# Mutations in a minibinder against a bacterial monooxygenase

The target is a bacterial monooxygenase, or possibly one domain of it.

Target sequence: MITTIVQFALAEPISLEEAAKRFQSSAPKYHKLPGLIRKYYIRSEDGRTAGGVYLWESRDAAEKGYAGEWRARVAQLYGAEPVISWFESPVIVDNASGDTITAAA

Starting binder sequence: SPRELIRRIRRELEEIKRGGGELTEEVFQALVSMFHQLKAALEEARARGASPEIIAELKEVMRAVFVELDKFIDDF

Here is the predicted structure of the unmutated complex.
Amino acid sequence: MITTIVQFALAEPISLEEAAKRFQSSAPKYHKLPGLIRKYYIRSEDGRTAGGVYLWESRDAAEKGYAGEWRARVAQLYGAEPVISWFESPVIVDNASGDTITAAA
Amino acid sequence: SPRELIRRIRRELEEIKRGGGELTEEVFQALVSMFHQLKAALEEARARGASPEIIAELKEVMRAVFVELDKFIDDF
């Protein structure tokens, strides 16, 4: 399993309420995104950074999810591409479900 | 002027919304242009000590343009 952290700087800070409204509007798209297990939308406390934390089934699924025009569009809008950090996630603890999820090596 | 820019962009934005919300590259480029013009106008207004009313109005219109831009970022 792969975790990606996507971050981009906002031109103007957004409030938590505004961020939540924008995030909710896009959420239905991610319910059926191939290979996506979980997503946390994130906003920095000062409202100047937004993004997401993604848990993917595989690297291929994550790479396919980031294919296309959106990186270039973000760069045109904010003057920089989004920062994407890549991590292997071999073990996941979920206390809400009580599960420990172990990815096969 | 900031007021003239705000008035023009509001009109252009309404035209885009009235066009049925098609997510074309032409619409994206128009929205990006509006956003950069508003950002530059906001920076200039702050530097000149413009009224809080003008600064608030520039922010409001820039937010409205950003709502439309979000549709293009979420399409991957």

All structures and outcomes here are computed predictions, and none has been measured.

## 1. Phe72→His

Predicted affinity for the Phe72→His candidate goes down relative to the parent, the best design so far. The mutation places a more polar ring in binder helix 3, but neither design docks reliably enough for contacts to explain the loss.

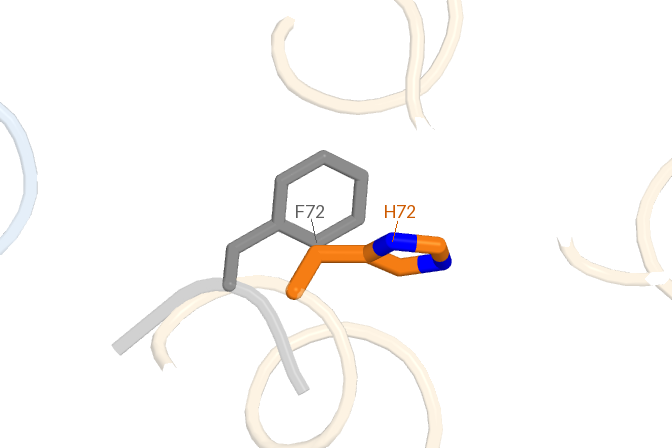
Phe72→His, with the old side chain in gray overlaid on the new pose in orange; target residues, elsewhere blue, are too distant to appear. Only one of the repeated predictions is pictured each time, with dashes for its possible hydrogen bonds; a bond that most other predictions lack is treated as absent in the text.

## 2. Glu25→Gln + Arg46→Glu + Phe66→Val + Asp70→Pro

For the binder carrying these four mutations, modelled association is disfavored relative to the parent. The binding mode remains unresolved. Proline may disturb helix 3, but its effect cannot be separated from the others, which include a charge reversal in helix 2.

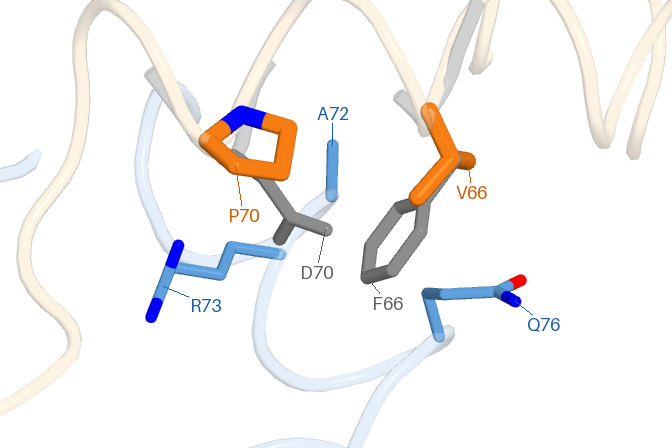
Phe66→Val and Asp70→Pro near target Ala72, Arg73 and Gln76, with the parent overlaid on the new pose.

## 3. Val61→Ala

Val61→Ala leaves the binder's predicted hold about as it was. The smaller helix 3 side chain makes no consistent contact with the target, and the mutation is not retained.

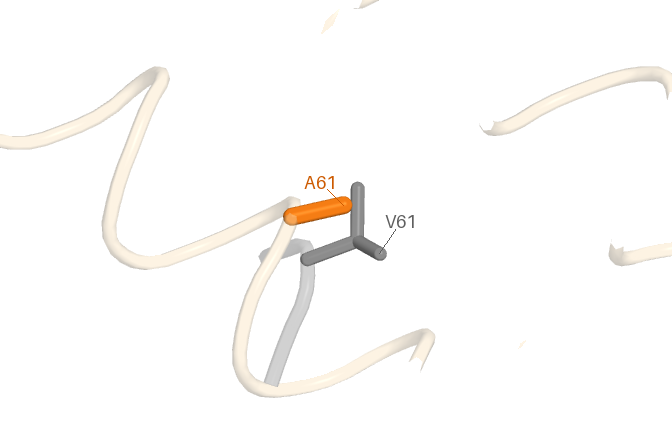
Val61→Ala, with no target residue near enough to show.

## 4. Phe35→Leu

The Phe35→Leu candidate is predicted to bind worse than the parent. A branched aliphatic group replaces an aromatic ring in helix 2, but without a dependable pose the cause remains open.

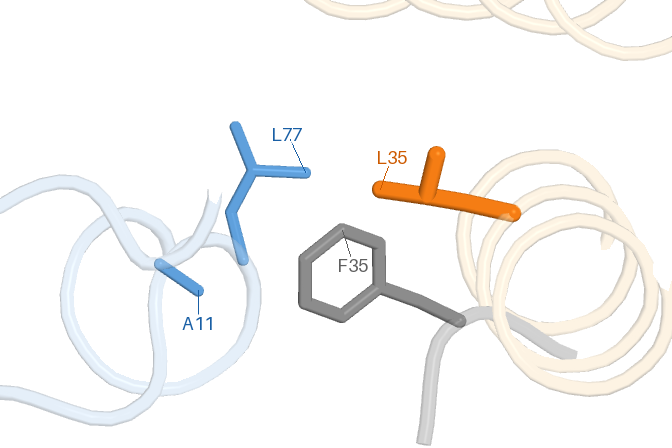
Phe35→Leu beside target Ala11 and Leu77.

## 5. Phe76→Gln

Predicted affinity for Phe76→Gln stays about the same. Making the binder's last residue polar does not settle it into a defined orientation, and the starting design remains the parent.

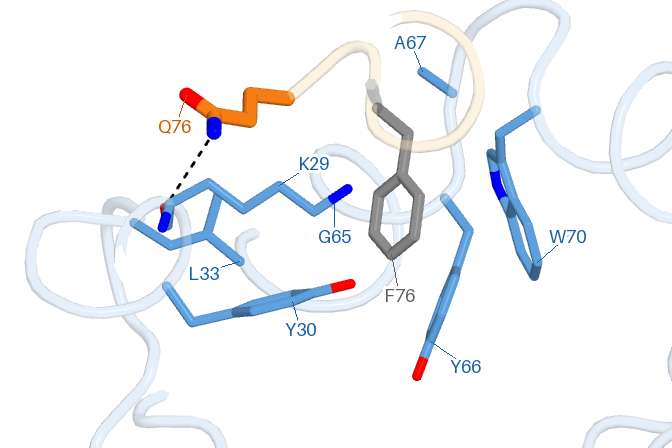
Phe76→Gln near target Lys29, Tyr30 and Trp70.

## 6. Phe66→Leu

With Phe66→Leu, modelled association is favored over the parent. The binder now adopts a credible pose, in which Leu66 of helix 3 rests against target Arg22. Arginine offers a hydrocarbon stem as well as a charge, and leucine may fit there more easily than a rigid ring. This candidate becomes the parent.

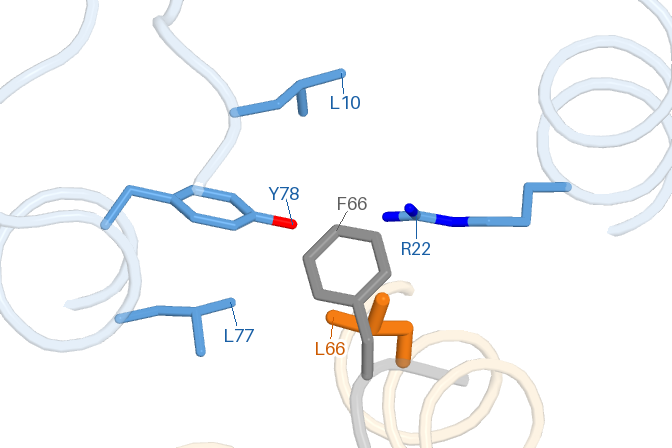
Phe66→Leu among target Leu10, Arg22, Leu77 and Tyr78.

## 7. Phe28→Trp + Lys59→Arg + Leu69→Ile + Phe76→Pro

Together these mutations tighten the predicted hold, and all are carried forward. In helix 2, Trp28 preserves packing against target Arg73 and Gln76 and adds a hydrogen bond to Gln76, something a phenyl ring cannot offer. In helix 3, Arg59 forms a salt bridge to target Glu12 where lysine has no stable partner, while Ile69 maintains contact with target Leu77.

In the binder's tail, Pro76 exchanges phenylalanine's packing on target Tyr30, Tyr54, Gly65 and Trp70 for a backbone hydrogen bond to Tyr54. A like-charge approach between binder Glu43 and target Glu12 also disappears. No single mutation can be credited.

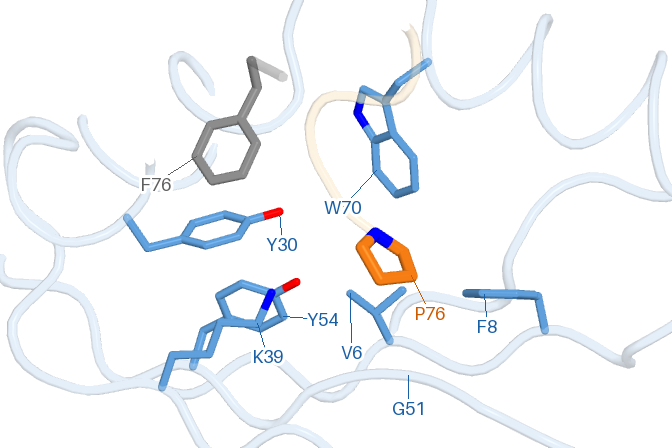
Phe76→Pro near target Phe8, Tyr30, Tyr54 and Trp70, with the parent overlaid on the new pose.

## 8. Leu42→Phe + Phe72→Asn + Asp74→Ser + Asp75→Thr

This candidate's computed binding is worse than the parent's. In the tail, Asp75 pairs with target Lys39 and hydrogen-bonds to target Tyr30 and Tyr54. Neutral threonine still bonds to Tyr30 and meets target Trp70, but gives up the other partners.

Packing also fades between binder position 42 and target Glu12, and between binder position 72 and target Arg73, while Ser74 remains peripheral. Any of these losses could contribute.

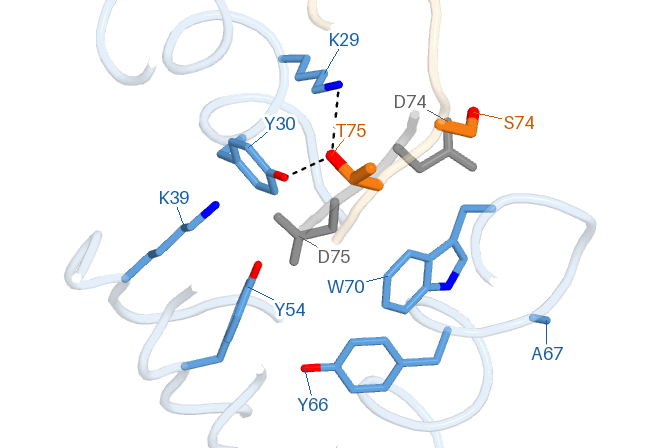
Asp75→Thr and Asp74→Ser beside target Tyr30, Lys39, Tyr54 and Trp70.

## 9. Glu25→Trp + Phe35→Trp + Phe72→Asp + Asp74→Arg

Predicted affinity for this combination falls sharply, and the binder no longer docks reliably. In the parent, Glu25 forms a salt bridge with target Arg73, Phe72 lies against that same arginine, and Phe35 contacts target Ala11, Leu77 and Tyr78. Altering all these supports while reversing a tail charge probably disturbs too much at once.

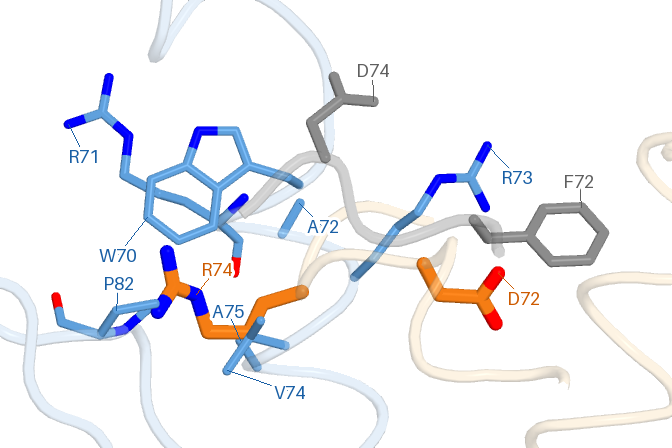
Asp74→Arg and Phe72→Asp near target Trp70, Arg73 and Val74, with the candidate overlaid on the parent's pose.

## 10. Glu25→Trp + Val32→Ala + Arg59→Val + Asp75→His

For the binder carrying this set, modelled association is disfavored. Trp25 and Val59 forfeit the salt bridges to target Arg73 and Glu12, and Ala32 only grazes the surface. His75 nestles among target Tyr54, Trp56, Tyr66 and Trp70 but lacks the ion pair with target Lys39, and binder Pro76 loses its bond to Tyr54. The new contacts, including binder His36 with target Leu77, apparently fail to compensate.

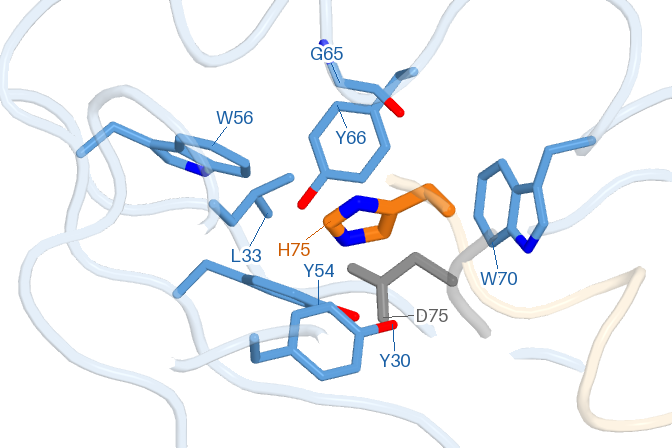
Asp75→His among target Tyr30, Tyr54, Trp56, Tyr66 and Trp70.

## 11. Arg59→Phe

Arg59→Phe loosens the predicted hold. The salt bridge from helix 3 to target Glu12 vanishes, and the ring merely brushes target Glu18. Because the mutation stands alone, it suggests that this acidic patch is better served by a long cation than by hydrophobic bulk.

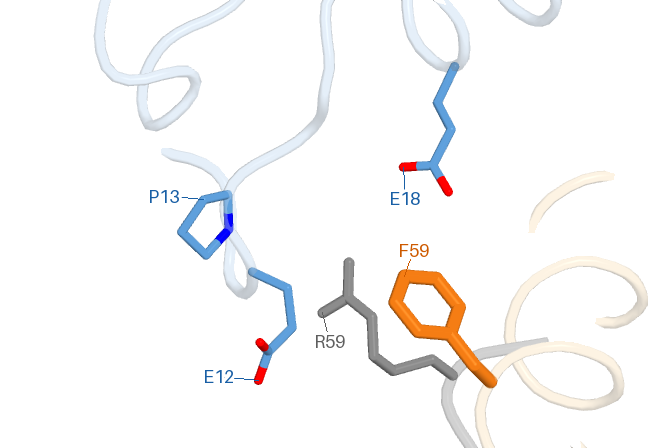
Arg59→Phe near target Glu12, Pro13 and Glu18.

## 12. Leu42→Tyr + Arg63→His + Asp74→Leu + Pro76→Leu

Against the parent, this candidate is predicted to bind worse. His63 in helix 3 still touches target Glu18 but lacks arginine's salt bridge, whereas Tyr42 preserves contact with target Glu12.

The tail rearranges, placing Leu74 against target Tyr30 and Trp70 and Leu76 against target Arg73, and losing hydrogen bonds from binder position 76 to target Tyr54 and from binder Asp75 to Tyr30. The added packing may be a poor exchange for these polar interactions.

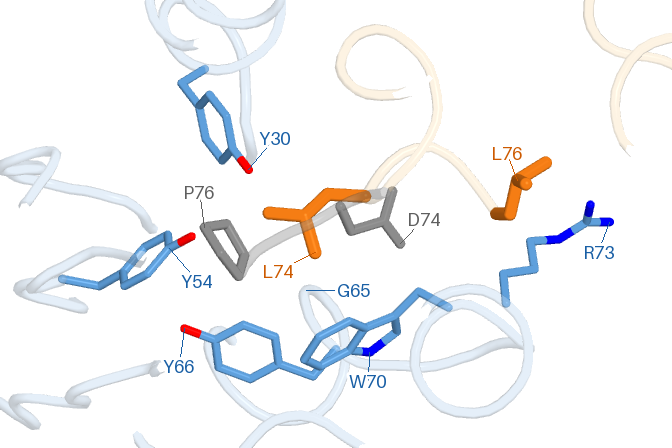
Pro76→Leu and Asp74→Leu near target Tyr30, Tyr54, Trp70 and Arg73, with the parent overlaid on the new pose.

## 13. Trp28→Tyr

Predicted affinity for Trp28→Tyr goes down. Tyrosine still lies against target Arg73 and bonds to its backbone, but abandons both packing and hydrogen bonding with target Gln76. Binder Val32 gains contact with Gln76 as binder Phe72 leaves Arg73. The broader indole seems better able to span both target residues.

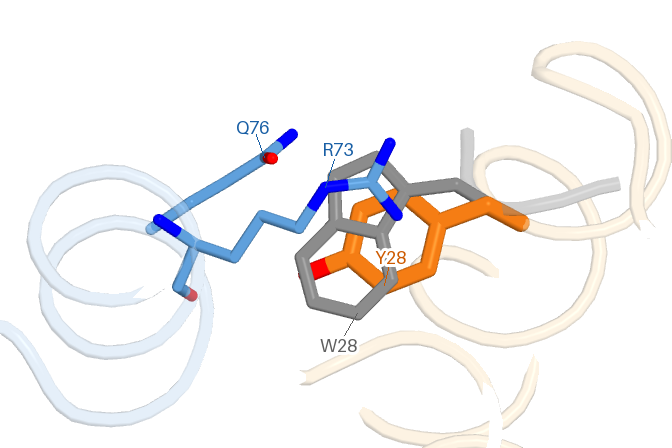
Trp28→Tyr beside target Arg73 and Gln76.

## 14. Lys17→Ile + Lys39→Leu + Asp74→Pro + Asp75→Pro

With these mutations, modelled association is favored, and the candidate becomes the parent. Leu39 in helix 2 extends its packing from target Ala11 to Glu12 as well. Pro74 settles against target Lys29, while Pro75 rests on target Ser26 and makes backbone hydrogen bonds to Ser26 and Tyr30. Binder Ile73 gains contact with target Arg73, and Ile17 in helix 1 has no lasting partner.

The gain comes despite losing the polar side-chain contacts of binder Asp75 and the bond from Pro76 to target Tyr54. Consecutive prolines may stiffen the tail into a suitable shape, though their contribution is not isolated.

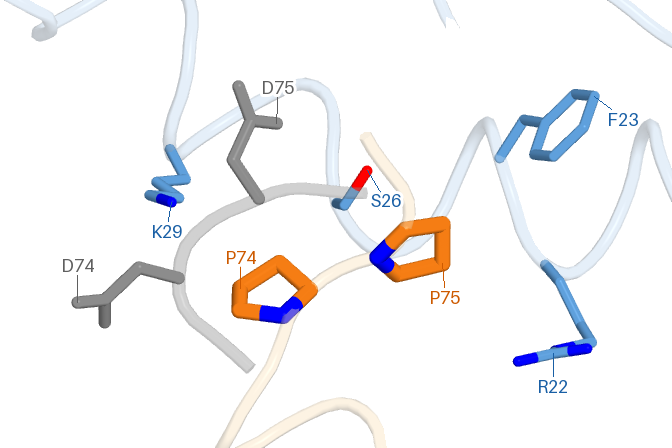
Asp75→Pro and Asp74→Pro near target Arg22, Phe23, Ser26 and Lys29, with the parent overlaid on the new pose.

## 15. Phe35→Tyr

Phe35→Tyr tightens the predicted hold and is retained. The helix 2 ring itself keeps target Leu77 but loses Ala11 and Tyr78, and binder Phe72 leaves target Arg73. Elsewhere, binder Trp28, Val32 and Arg59 gain packing with target Leu77, Gln76 and Glu12, respectively. The added hydroxyl has no evident target partner, so the benefit may come from a reseating of the helices.

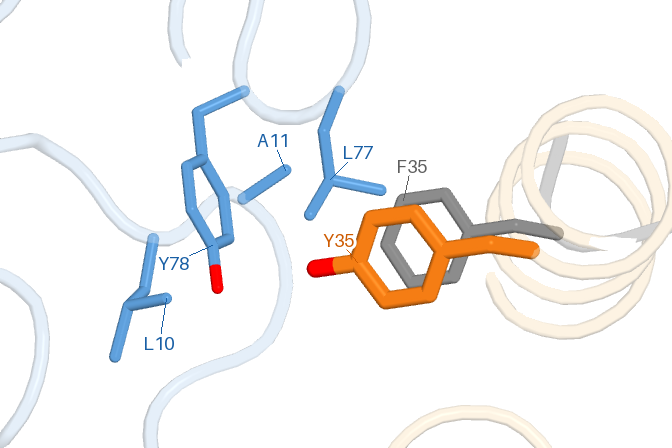
Phe35→Tyr among target Leu10, Ala11, Leu77 and Tyr78.

## 16. Leu39→Trp

The Leu39→Trp candidate's computed binding is far worse than the parent's. Tryptophan keeps contact with target Ala11 but not Glu12. Despite some new contacts nearby, binder Trp28 loses its packing on target Leu77, Arg59 its packing on Glu12, and Pro76 a backbone hydrogen bond with target Gly52. Such scattered losses suggest that the bulky ring displaces the binder.

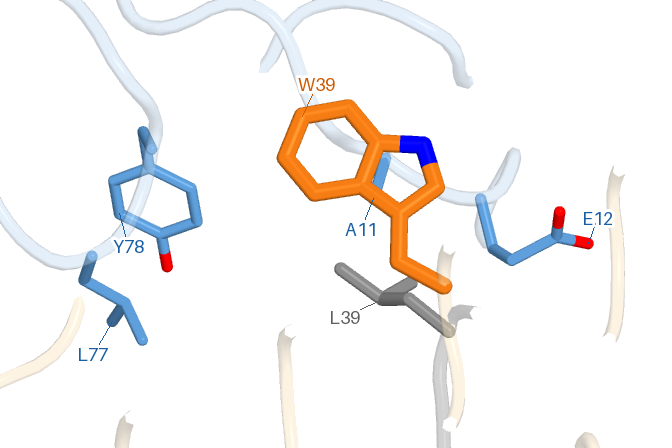
Leu39→Trp beside target Ala11, Glu12, Leu77 and Tyr78.

## 17. Trp28→Phe + Arg59→Lys + Pro74→Ile + Pro76→Gln

Predicted affinity for this candidate goes down. The parent's Pro76 sits against target Phe8, Trp70 and Val74, with backbone bonds to target Lys39, Gly52 and Tyr54, whereas glutamine only skims target Lys29. Phe28 loses the hydrogen bond to target Gln76, and Lys59 pairs only with target Glu18 where arginine also reaches Glu12. Ile74 preserves proline's contacts. The terminal change is the most extensive, but responsibility may be shared.

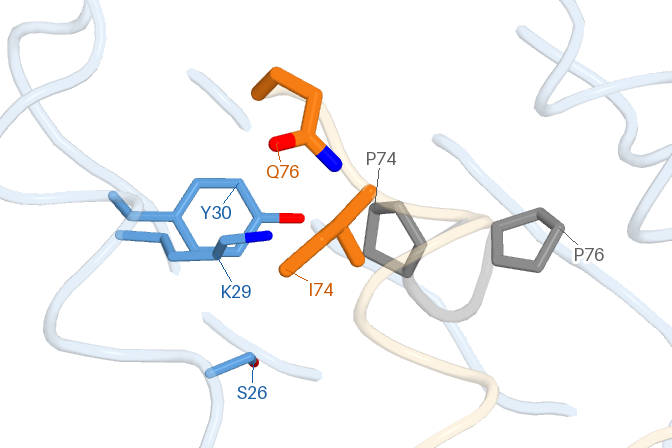
Pro76→Gln and Pro74→Ile near target Ser26, Lys29 and Tyr30, with the parent overlaid on the new pose.

## What the target asks of a binder

Candidate 15 is the best design overall, with a confidently modelled interface and far better predicted binding than the start. It carries Lys17→Ile + Phe28→Trp + Phe35→Tyr + Lys39→Leu + Lys59→Arg + Phe66→Leu + Leu69→Ile + Asp74→Pro + Asp75→Pro + Phe76→Pro.

Final binder sequence: SPRELIRRIRRELEEIIRGGGELTEEVWQALVSMYHQLLAALEEARARGASPEIIAELREVMRAVLVEIDKFIPPP

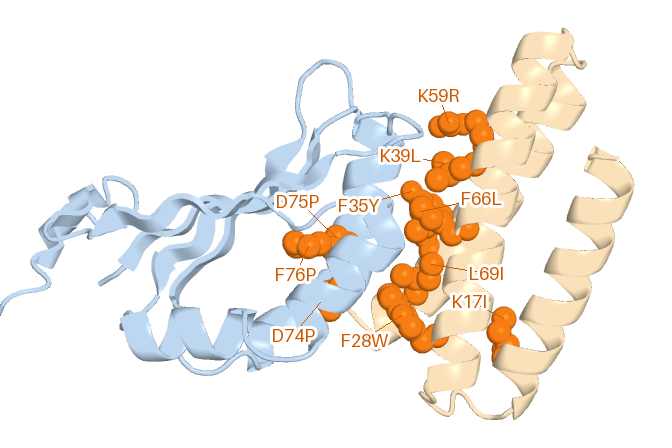
The final complex, with the target pale blue, the binder pale orange and side chains that differ from the start as orange spheres.

The predictions favor carefully sized side chains on binder helices 2 and 3: tryptophan at 28 across target Arg73, Gln76 and Leu77, tyrosine at 35 against Leu77, leucine at 39 over target Ala11 and Glu12, and leucine at 66 against target Arg22. Each preference is supported by a single-mutation comparison.

Around these, the favored design matches charges. Binder Arg46, Arg59 and Arg63 face the target's acidic Glu12 and Glu18, while binder Glu25 and Asp70 pair with target Arg73 and Arg22. Its tail, with prolines at 74 to 76, packs against the target's aromatic residues and offers backbone hydrogen bonds to target Tyr30, Lys39, Gly52 and Tyr54, although the evidence for these prolines comes only from combined mutations.

The predictions disfavor tryptophan at binder position 39, a smaller ring at 28, and a hydrophobic replacement for Arg59. Combinations that surrender salt bridges on the helices also fare poorly, even when they add packing elsewhere.